Side-chain variants of a minibinder against UPF0297 protein Cthe_0151

A tyrosine on a helix of the bacterial UPF0297 protein Cthe_0151 meets four side chains of the 92-residue minibinder examined here. All structures and binding outcomes below are computed predictions, not measurements.

Target sequence: MSNNETMMFNVEKEKVNEARELLVSVYKALKEKGYNPINQIVGYILSGDPTYITNHLDARSSIRKVERDELLEEILRCYLEECIGKEGSV

Starting binder sequence: SKLEELREKAYELVKDFVERENEEEGAEFTVKFNPRLYHVMIIEEDEDQILFLELRNNENGKPQIDIFFEPAYEETLSGLLKKLKELGEEYQ

Here is the predicted structure of the unmutated complex.
């Protein structure tokens, strides 16, 4: 029971790391092309239209490896854990 | 609203430009418009974006066009870019 729970937690952390790494690489590719990366990534997440994401450095193919809801979940988790988790309440 | 008015005018400028380039220059451009996000894009078929417009209200509550474009297409886009800049200034 507890090993399975630990294993599931570790798998979820590895997926979180994957989404984070993809977002960072896509951000850099968009920035190199001269776009505002935040506007483009937000456009993709909300619309599902992959043409928001440049083909540069294979960023379009890369960001499609993770579902949009998983990307959004990572963004929210990262932001909220940074804001709240530093206080160590639980 | 003024932002929606600006969006409509910007979309028409982009649409007219794309139609002319496709008909007269043999370009394969597509205009995309997202009604929820106030974005206008030009896509070259099977290629990247070459133009992206974000339309939003600025800090003063006035509608504004932010223009991003692929540098390799600057000359092709030059007339459109001038019209879009003039349009945006009209709302300031």
């Amino acid at each position: 029971m507890s090993n399975n729970e630990t294993m599931m937690f570790n798998v979820e952390k590895e997926k979180v790391n994957e989404a984070r790494e993809l977002l960072v690489s896509v951000y850099k590719a968009l920035k190199e092309k001269g776009y505002n990366p935040i506007n483009q990534i937000v456009g993709y997440i909300l619309s599902g239209d992959p043409t928001y994401i440049t083909n540069h450095l294979d960023a379009r193919s890369s960001i499609r490896k993770v579902e949009r809801d998983e990307l959004l979940e990572e963004i929210l988790r990262c932001y909220l854990e940074e804001c709240i988790g530093k206080e160590g309440s639980v | 609203s003024k932002l929606e008015e600006l969006r409509e005018k910007a979309y028409e400028l982009v649409k007219d430009f794309v139609e002319r380039e496709n008909e007269e220059e043999g370009a394969e451009f597509t205009v995309k418009f997202n009604p929820r996000l106030y974005h206008v894009m030009i896509i070259e078929e099977d290629e990247d974006q070459i133009l992206f417009l974000e339309l939003r209200n600025n800090e003063n509550g006035k509608p504004q066009i932010d223009i991003f474009f692929e540098p390799a297409y600057e000359e092709t886009l030059s007339g459109l870019l001038k019209k879009l800049k003039e349009l945006g200034e009209e709302y300031q």

That tyrosine, target Tyr52, initially lies against binder Leu37, His39, Met41 and Phe52. Elsewhere, binder Lys32, Asp48 and Glu70 form salt bridges with target Asp49, Arg60 and Lys33, respectively. Each design adds one mutation to the template, meaning the best binder so far, and is compared with it.

1. The binder receives tryptophan in place of Phe69, a strand 4 residue with no persistent target contact. The mutation leaves predicted affinity about the same. Tryptophan also fails to engage the target, which probably explains the result, although binder Asp48 loses its contacts with target Thr54 and the Asn55 backbone. The starting binder remains the template.

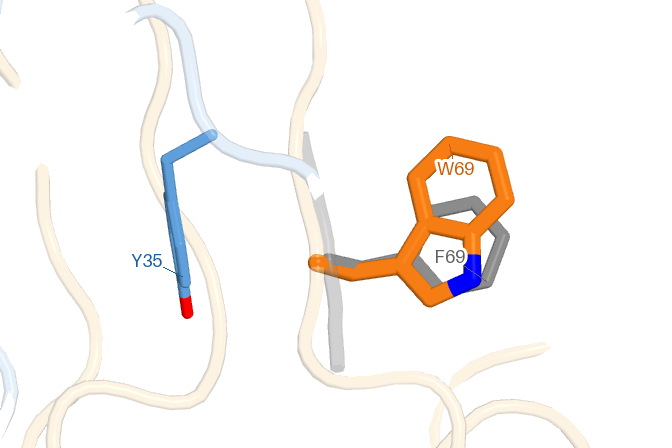
Tryptophan (orange) in place of binder Phe69 (gray), with target Tyr35 in blue. Only one of the repeated predictions is pictured each time, with dashes for its possible hydrogen bonds; the text counts only contacts that most of the models share.

2. Leucine in place of Phe68 removes a strand 4 ring that rests on target Asn36. This yields a binder predicted to be roughly equivalent to the template, which is retained. Leucine makes no lasting contact, while binder Asn34 gains a hydrogen bond to target Tyr52. The contact with Asn36 appears to be worth little.

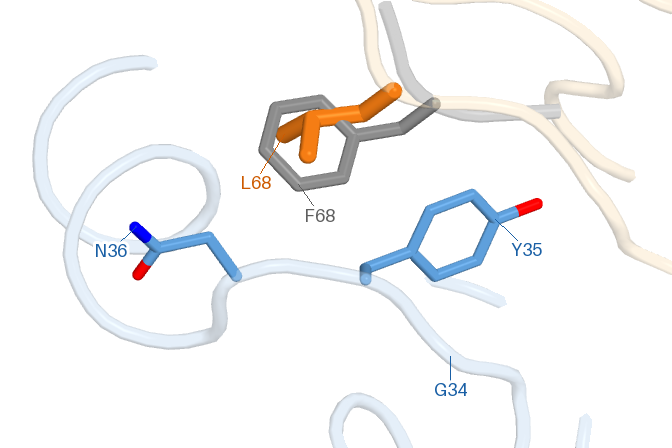
Leucine in place of binder Phe68, with target Gly34, Tyr35 and Asn36.

3. Tryptophan in place of Phe68 enlarges the same ring beside target Asn36. It renders the binder more potent in predicted binding, and this design becomes the template. The indole hydrogen-bonds to the backbone of target Lys33 and lies against Gly34 and Tyr35, so its breadth and NH donor probably suit this surface. Binder Asn34 and Asp48 gain hydrogen bonds to target Tyr52 and Asn55, respectively, while the binder Gln49 backbone loses one to Tyr35.

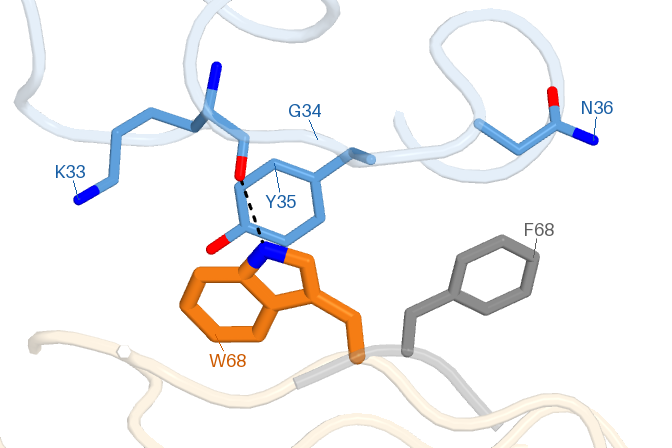
Tryptophan in place of binder Phe68, with target Lys33, Gly34, Tyr35 and Asn36.

4. Leucine in place of His39 alters a strand 2 residue that both packs against target Tyr52 and hydrogen-bonds to it. Against the template, the computed outcome is strongly negative for binding. No reliable bound arrangement emerges, so new contacts cannot be assigned. Leucine's inability to hydrogen-bond is a plausible cause.

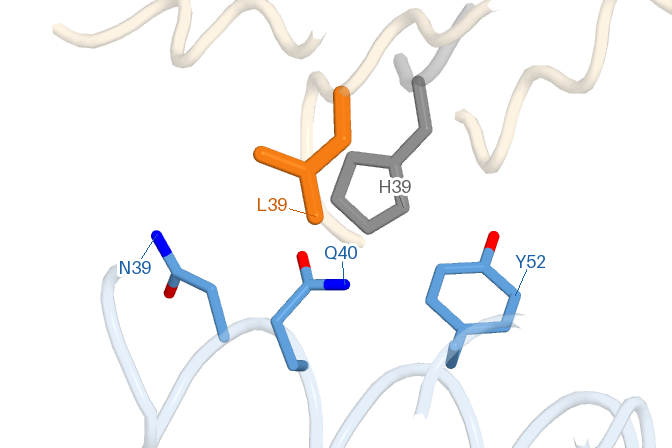
Leucine in place of binder His39, with target Asn39, Gln40 and Tyr52.

5. Lysine in place of Glu70 reverses the charge of a binder loop residue paired with target Lys33. The predicted effect is to reduce binding. Two positive charges now sit close together, and repulsion probably replaces attraction. Binder Asp48 and Trp68 also lose hydrogen bonds, although the Gln49 backbone regains its bond to target Tyr35.

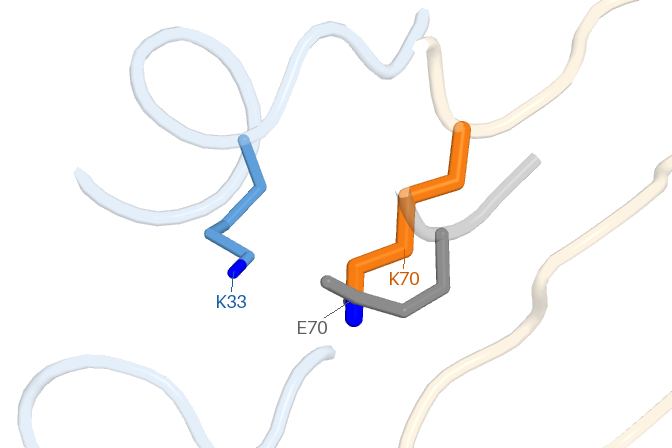
Lysine in place of binder Glu70, with target Lys33.

6. Arginine in place of His39 puts a long, charged side chain where the imidazole bonds to target Tyr52. If this mutation is introduced, binding is expected to weaken greatly. The complex cannot be modelled with confidence. Arginine can donate hydrogen bonds, so the position seems to need histidine's compact shape as well as its polarity.

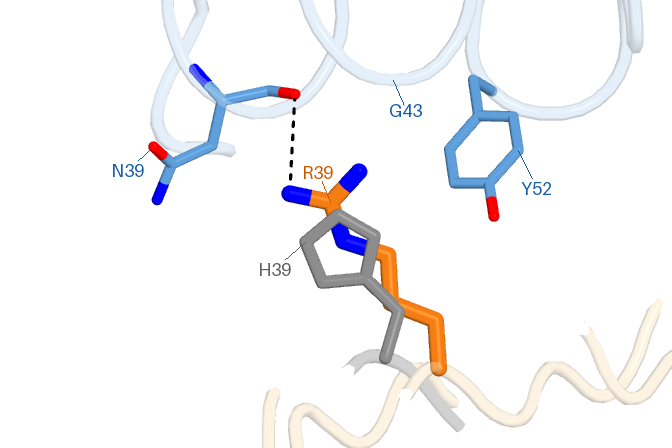
Arginine in place of binder His39, with target Asn39, Gly43 and Tyr52.

7. Isoleucine in place of Gln49 removes a strand 3 amide that lies against target Tyr35 and hydrogen-bonds to Tyr35, Gln40 and the Thr51 backbone. The mutation decreases predicted affinity. Isoleucine touches Thr51 and bonds to Tyr35 only through its backbone, apparently a poor exchange for the amide's network. Binder Met41 also loses contact with target Tyr52, and binder Asp48 its bond to target Asn55.

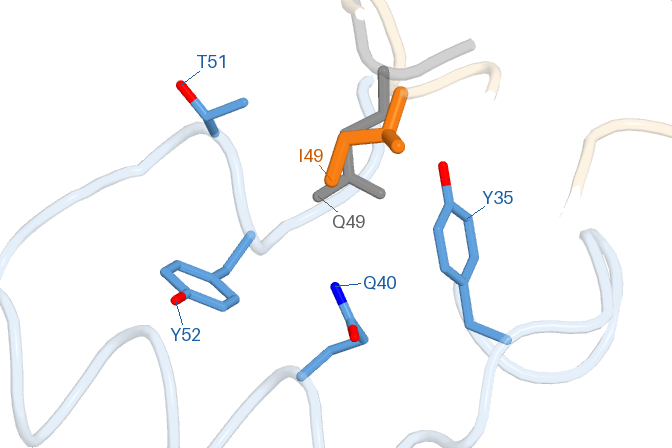
Isoleucine in place of binder Gln49, with target Tyr35, Gln40, Thr51 and Tyr52.

8. Histidine in place of Phe52 changes a strand 3 ring seated against target Gln40 and Tyr52. This yields a looser binder in the prediction. Histidine hydrogen-bonds to Gln40 but keeps neither packing contact, suggesting that nonpolar coverage matters more here than an added polar bond.

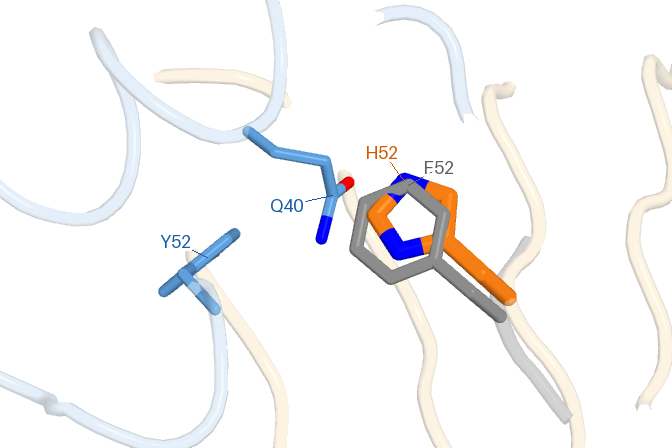
Histidine in place of binder Phe52, with target Gln40 and Tyr52.

9. Methionine in place of Lys32 neutralizes the strand 1 partner of target Asp49. It renders the binder less potent in modelled binding. Methionine only grazes Asp49, and binder Asp48 loses its hydrogen bond to target Asn55. A side chain of similar length probably cannot substitute for the charge.

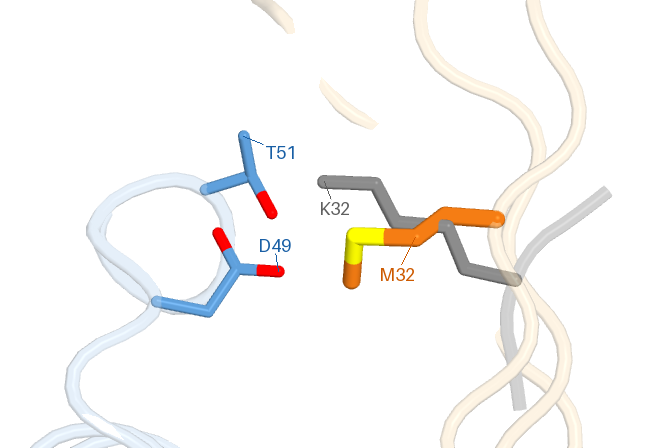
Methionine in place of binder Lys32, with target Asp49 and Thr51.

10. Glutamate in place of Asp48 lengthens a strand 3 acid that, in the template, hydrogen-bonds to target Asn55. The computed outcome is positive for binding, and the mutation joins Trp68 in the template. Glutamate hydrogen-bonds to target Thr54 and to both the side chain and backbone of Asn55, and forms a salt bridge with Arg60. The extra methylene likely brings these partners within easier reach.

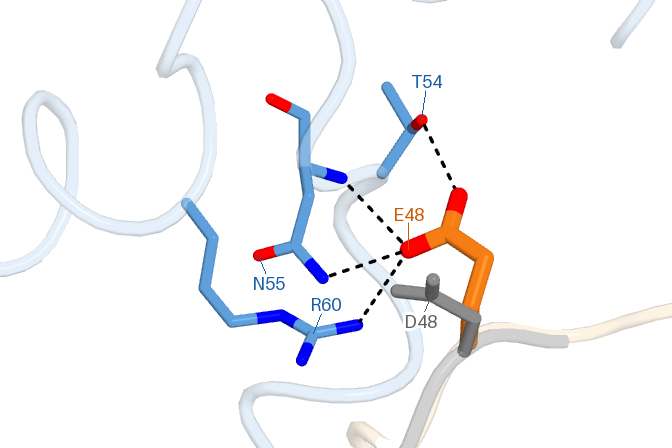
Glutamate in place of binder Asp48, with target Thr54, Asn55 and Arg60.

11. Tryptophan in place of Glu70 sets an aromatic ring at the loop position salt-bridged to target Lys33. Relative to the template, the variant reduces predicted binding. The indole leans on Lys33, which seemingly does not repay the lost charge pair. Among other shifts, binder Glu48 loses its bridge to target Arg60, and binder Trp68 its bond to the Lys33 backbone.

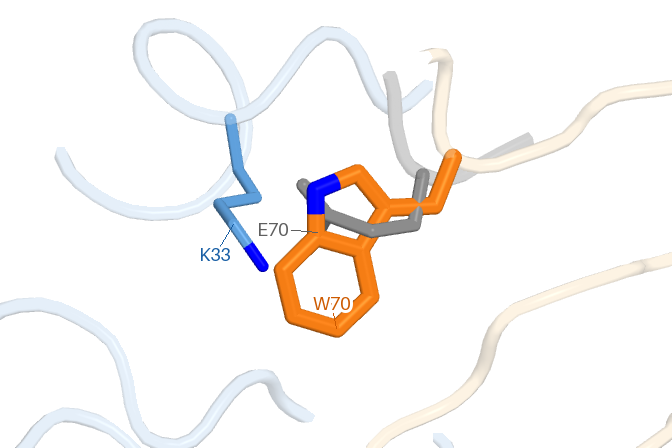
Tryptophan in place of binder Glu70, with target Lys33.

12. Leucine in place of His39, now on the template carrying Glu48, again removes the imidazole bonded to target Tyr52. If it is introduced here, binding is predicted to weaken sharply. Once more the binder has no dependable placement, suggesting that the contacts of Glu48 cannot compensate for the histidine.

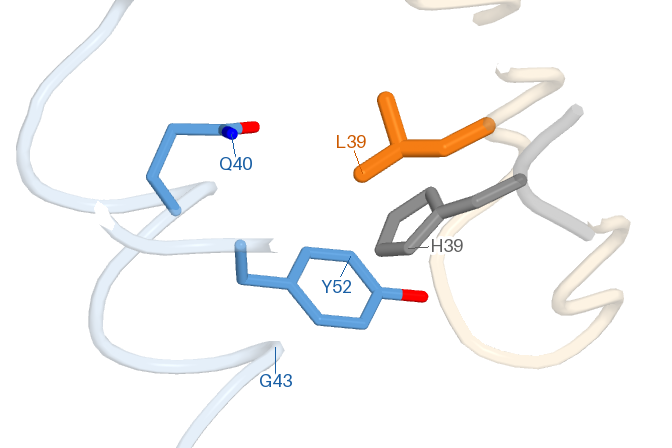
Leucine in place of binder His39, with target Gln40, Gly43 and Tyr52.

13. Tyrosine in place of Asn34 replaces a strand 1 amide that hydrogen-bonds to target Tyr52. The mutation greatly increases predicted affinity and is carried forward with Glu48 and Trp68. The new side chain covers target Ser47, Asp49 and Tyr52 and hydrogen-bonds to Asp49, probably burying more surface while still satisfying a polar partner. Binder Lys32 and Glu48 also settle against target Asp49 and Asn55, respectively.

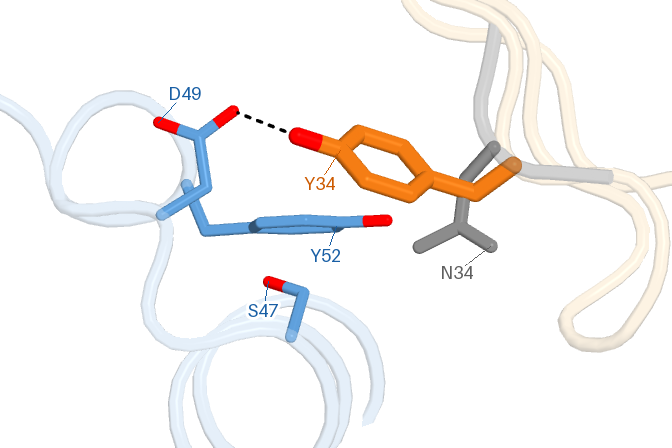
Tyrosine in place of binder Asn34, with target Ser47, Asp49 and Tyr52.

14. Phenylalanine in place of Trp68 restores the starting residue where the indole meets target Gly34, Tyr35 and the Lys33 backbone. Applied to this template, it yields a binder predicted to be much looser. The smaller ring touches only target Asn36, and binder Gln49 bonds to Tyr35 through its backbone instead of its side chain. This supports the inference that the indole's size and donor group fit this site.

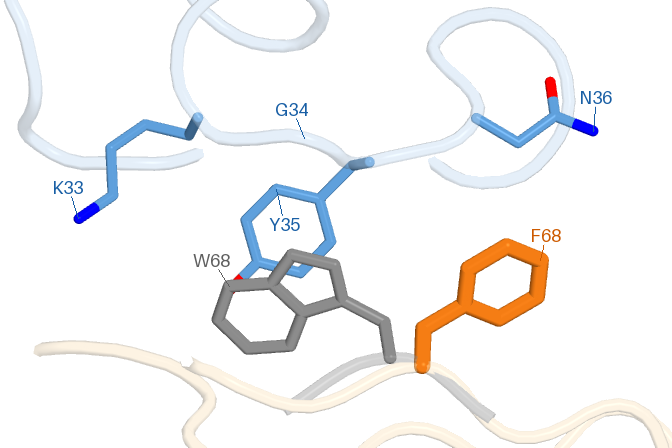
Phenylalanine in place of binder Trp68, with target Lys33, Gly34, Tyr35 and Asn36.

15. Tryptophan in place of Gln49 adds bulk where the amide bonds to target Tyr35 and the Thr51 backbone. It renders the binder far less potent in predicted binding. Tryptophan keeps the Tyr35 packing and the Thr51 bond, but not the hydrogen bond to Tyr35. Binder Glu48 also loses its salt bridge and Trp68 its hydrogen bond, so the large ring may disturb how the binder sits.

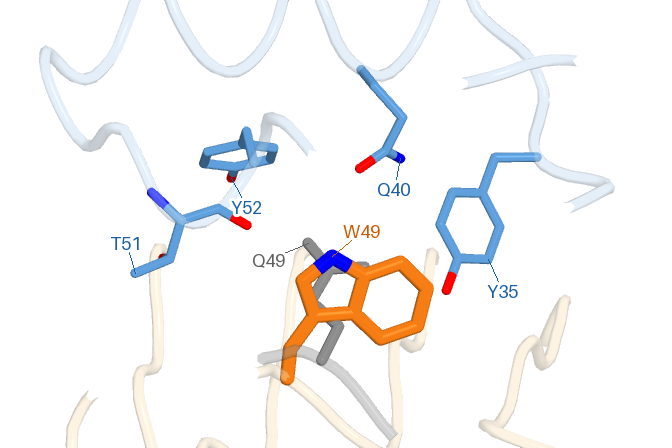
Tryptophan in place of binder Gln49, with target Tyr35, Gln40, Thr51 and Tyr52.

16. Leucine in place of Gln49 offers target Tyr35 and Thr51 a nonpolar partner of similar size. The computed outcome against the template is negative for binding. Leucine contacts both but hydrogen-bonds to neither, and the bridge from binder Glu48 to target Arg60 disappears. Filling the space appears insufficient without the amide.

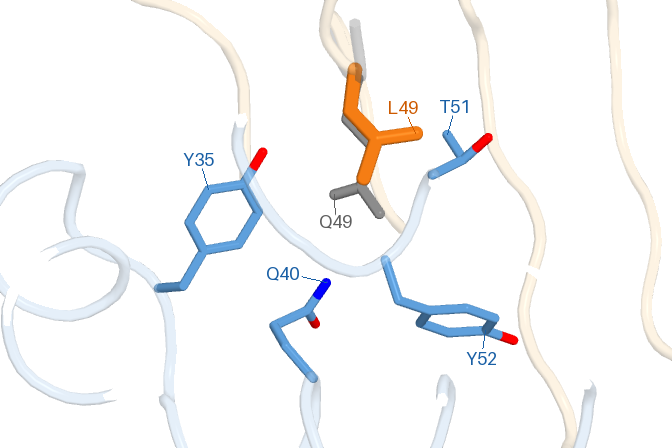
Leucine in place of binder Gln49, with target Tyr35, Gln40, Thr51 and Tyr52.

17. Isoleucine in place of Phe52 exchanges the ring against target Gln40 and Tyr52 for a branched aliphatic group. The predicted effect is to reduce binding severely. The bound structure is too uncertain for contacts to explain this, but hydrophobicity alone seems inadequate, and the phenyl ring's reach and flat face may matter.

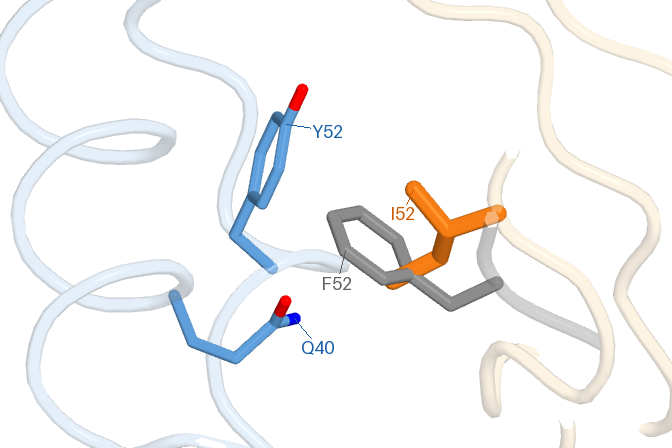
Isoleucine in place of binder Phe52, with target Gln40 and Tyr52.

18. Arginine in place of Glu48 reverses the charge of the residue engaging target Asn55 and Arg60. If the binder carries this mutation, binding is expected to weaken greatly. Arginine finds no stable target partner, probably because Arg60 repels it and it cannot accept the hydrogen bonds that the carboxylate does.

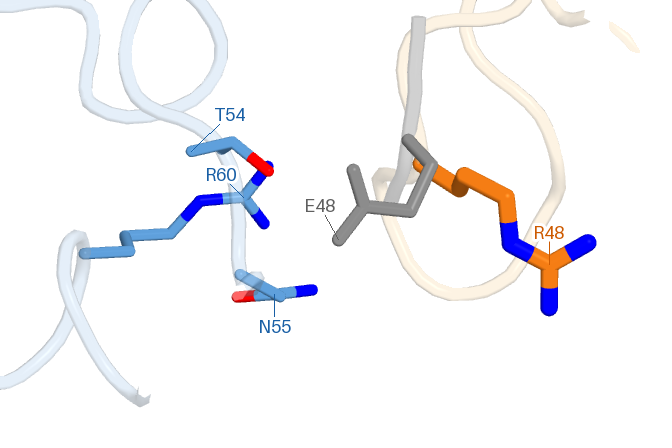
Arginine in place of binder Glu48, with target Thr54, Asn55 and Arg60.

19. Aspartate in place of Glu70 shortens the loop acid paired with target Lys33. The mutation decreases the binder's predicted affinity. Aspartate scarcely reaches the lysine, suggesting that this salt bridge depends on length as well as charge. Binder Gln49 also loses its hydrogen bond to target Tyr35, while binder Phe52 gains contact with target Asn39.

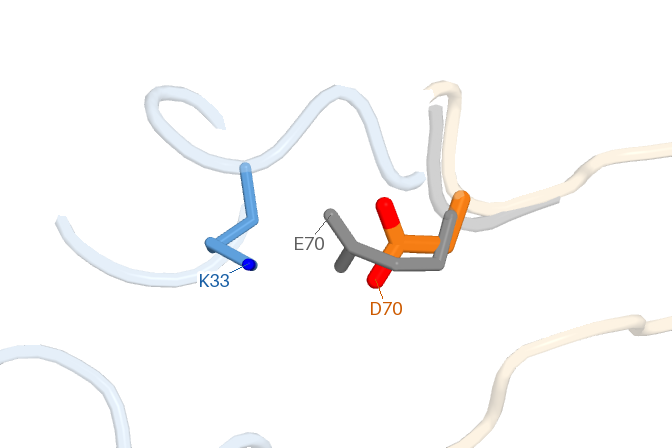
Aspartate in place of binder Glu70, with target Lys33.

The best binder overall is design 13, with tyrosine in place of Asn34, glutamate in place of Asp48 and tryptophan in place of Phe68. It is predicted to bind far better than the starting binder, and its interface is modelled with confidence.

Final binder sequence: SKLEELREKAYELVKDFVERENEEEGAEFTVKFYPRLYHVMIIEEDEEQILFLELRNNENGKPQIDIWFEPAYEETLSGLLKKLKELGEEYQ

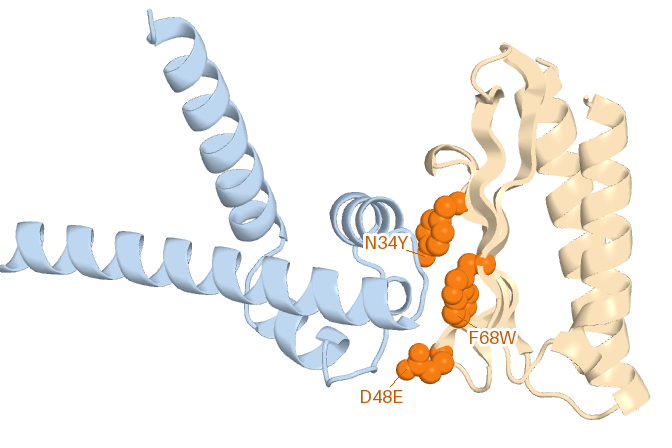
The final complex, with the target in pale blue, the binder in pale orange and binder side chains Tyr34, Glu48 and Trp68 as orange spheres.

The predictions favor a binder that surrounds target Tyr52 with rings: a compact, hydrogen-bonding histidine at binder position 39, a nonpolar phenylalanine at 52, and a tyrosine at 34 that also bonds to target Asp49. Beside target Tyr35, they favor tryptophan at binder position 68 and glutamine at 49, each combining packing with a hydrogen bond to the target backbone. Binder Leu37, Met41, Glu47 and Glu54 also contact the target, but their preferences are untested.

The target's charged residues are best matched, in the predictions, by opposite charges with enough reach. That means lysine at binder position 32 for target Asp49, and glutamate rather than aspartate at binder positions 48 and 70 for target Arg60 and Lys33, respectively. The changes to avoid are neutralizing or reversing these charges, trading binder His39 or Phe52 for side chains of different shape or polarity, shrinking Trp68, and putting a hydrophobic residue in place of Gln49.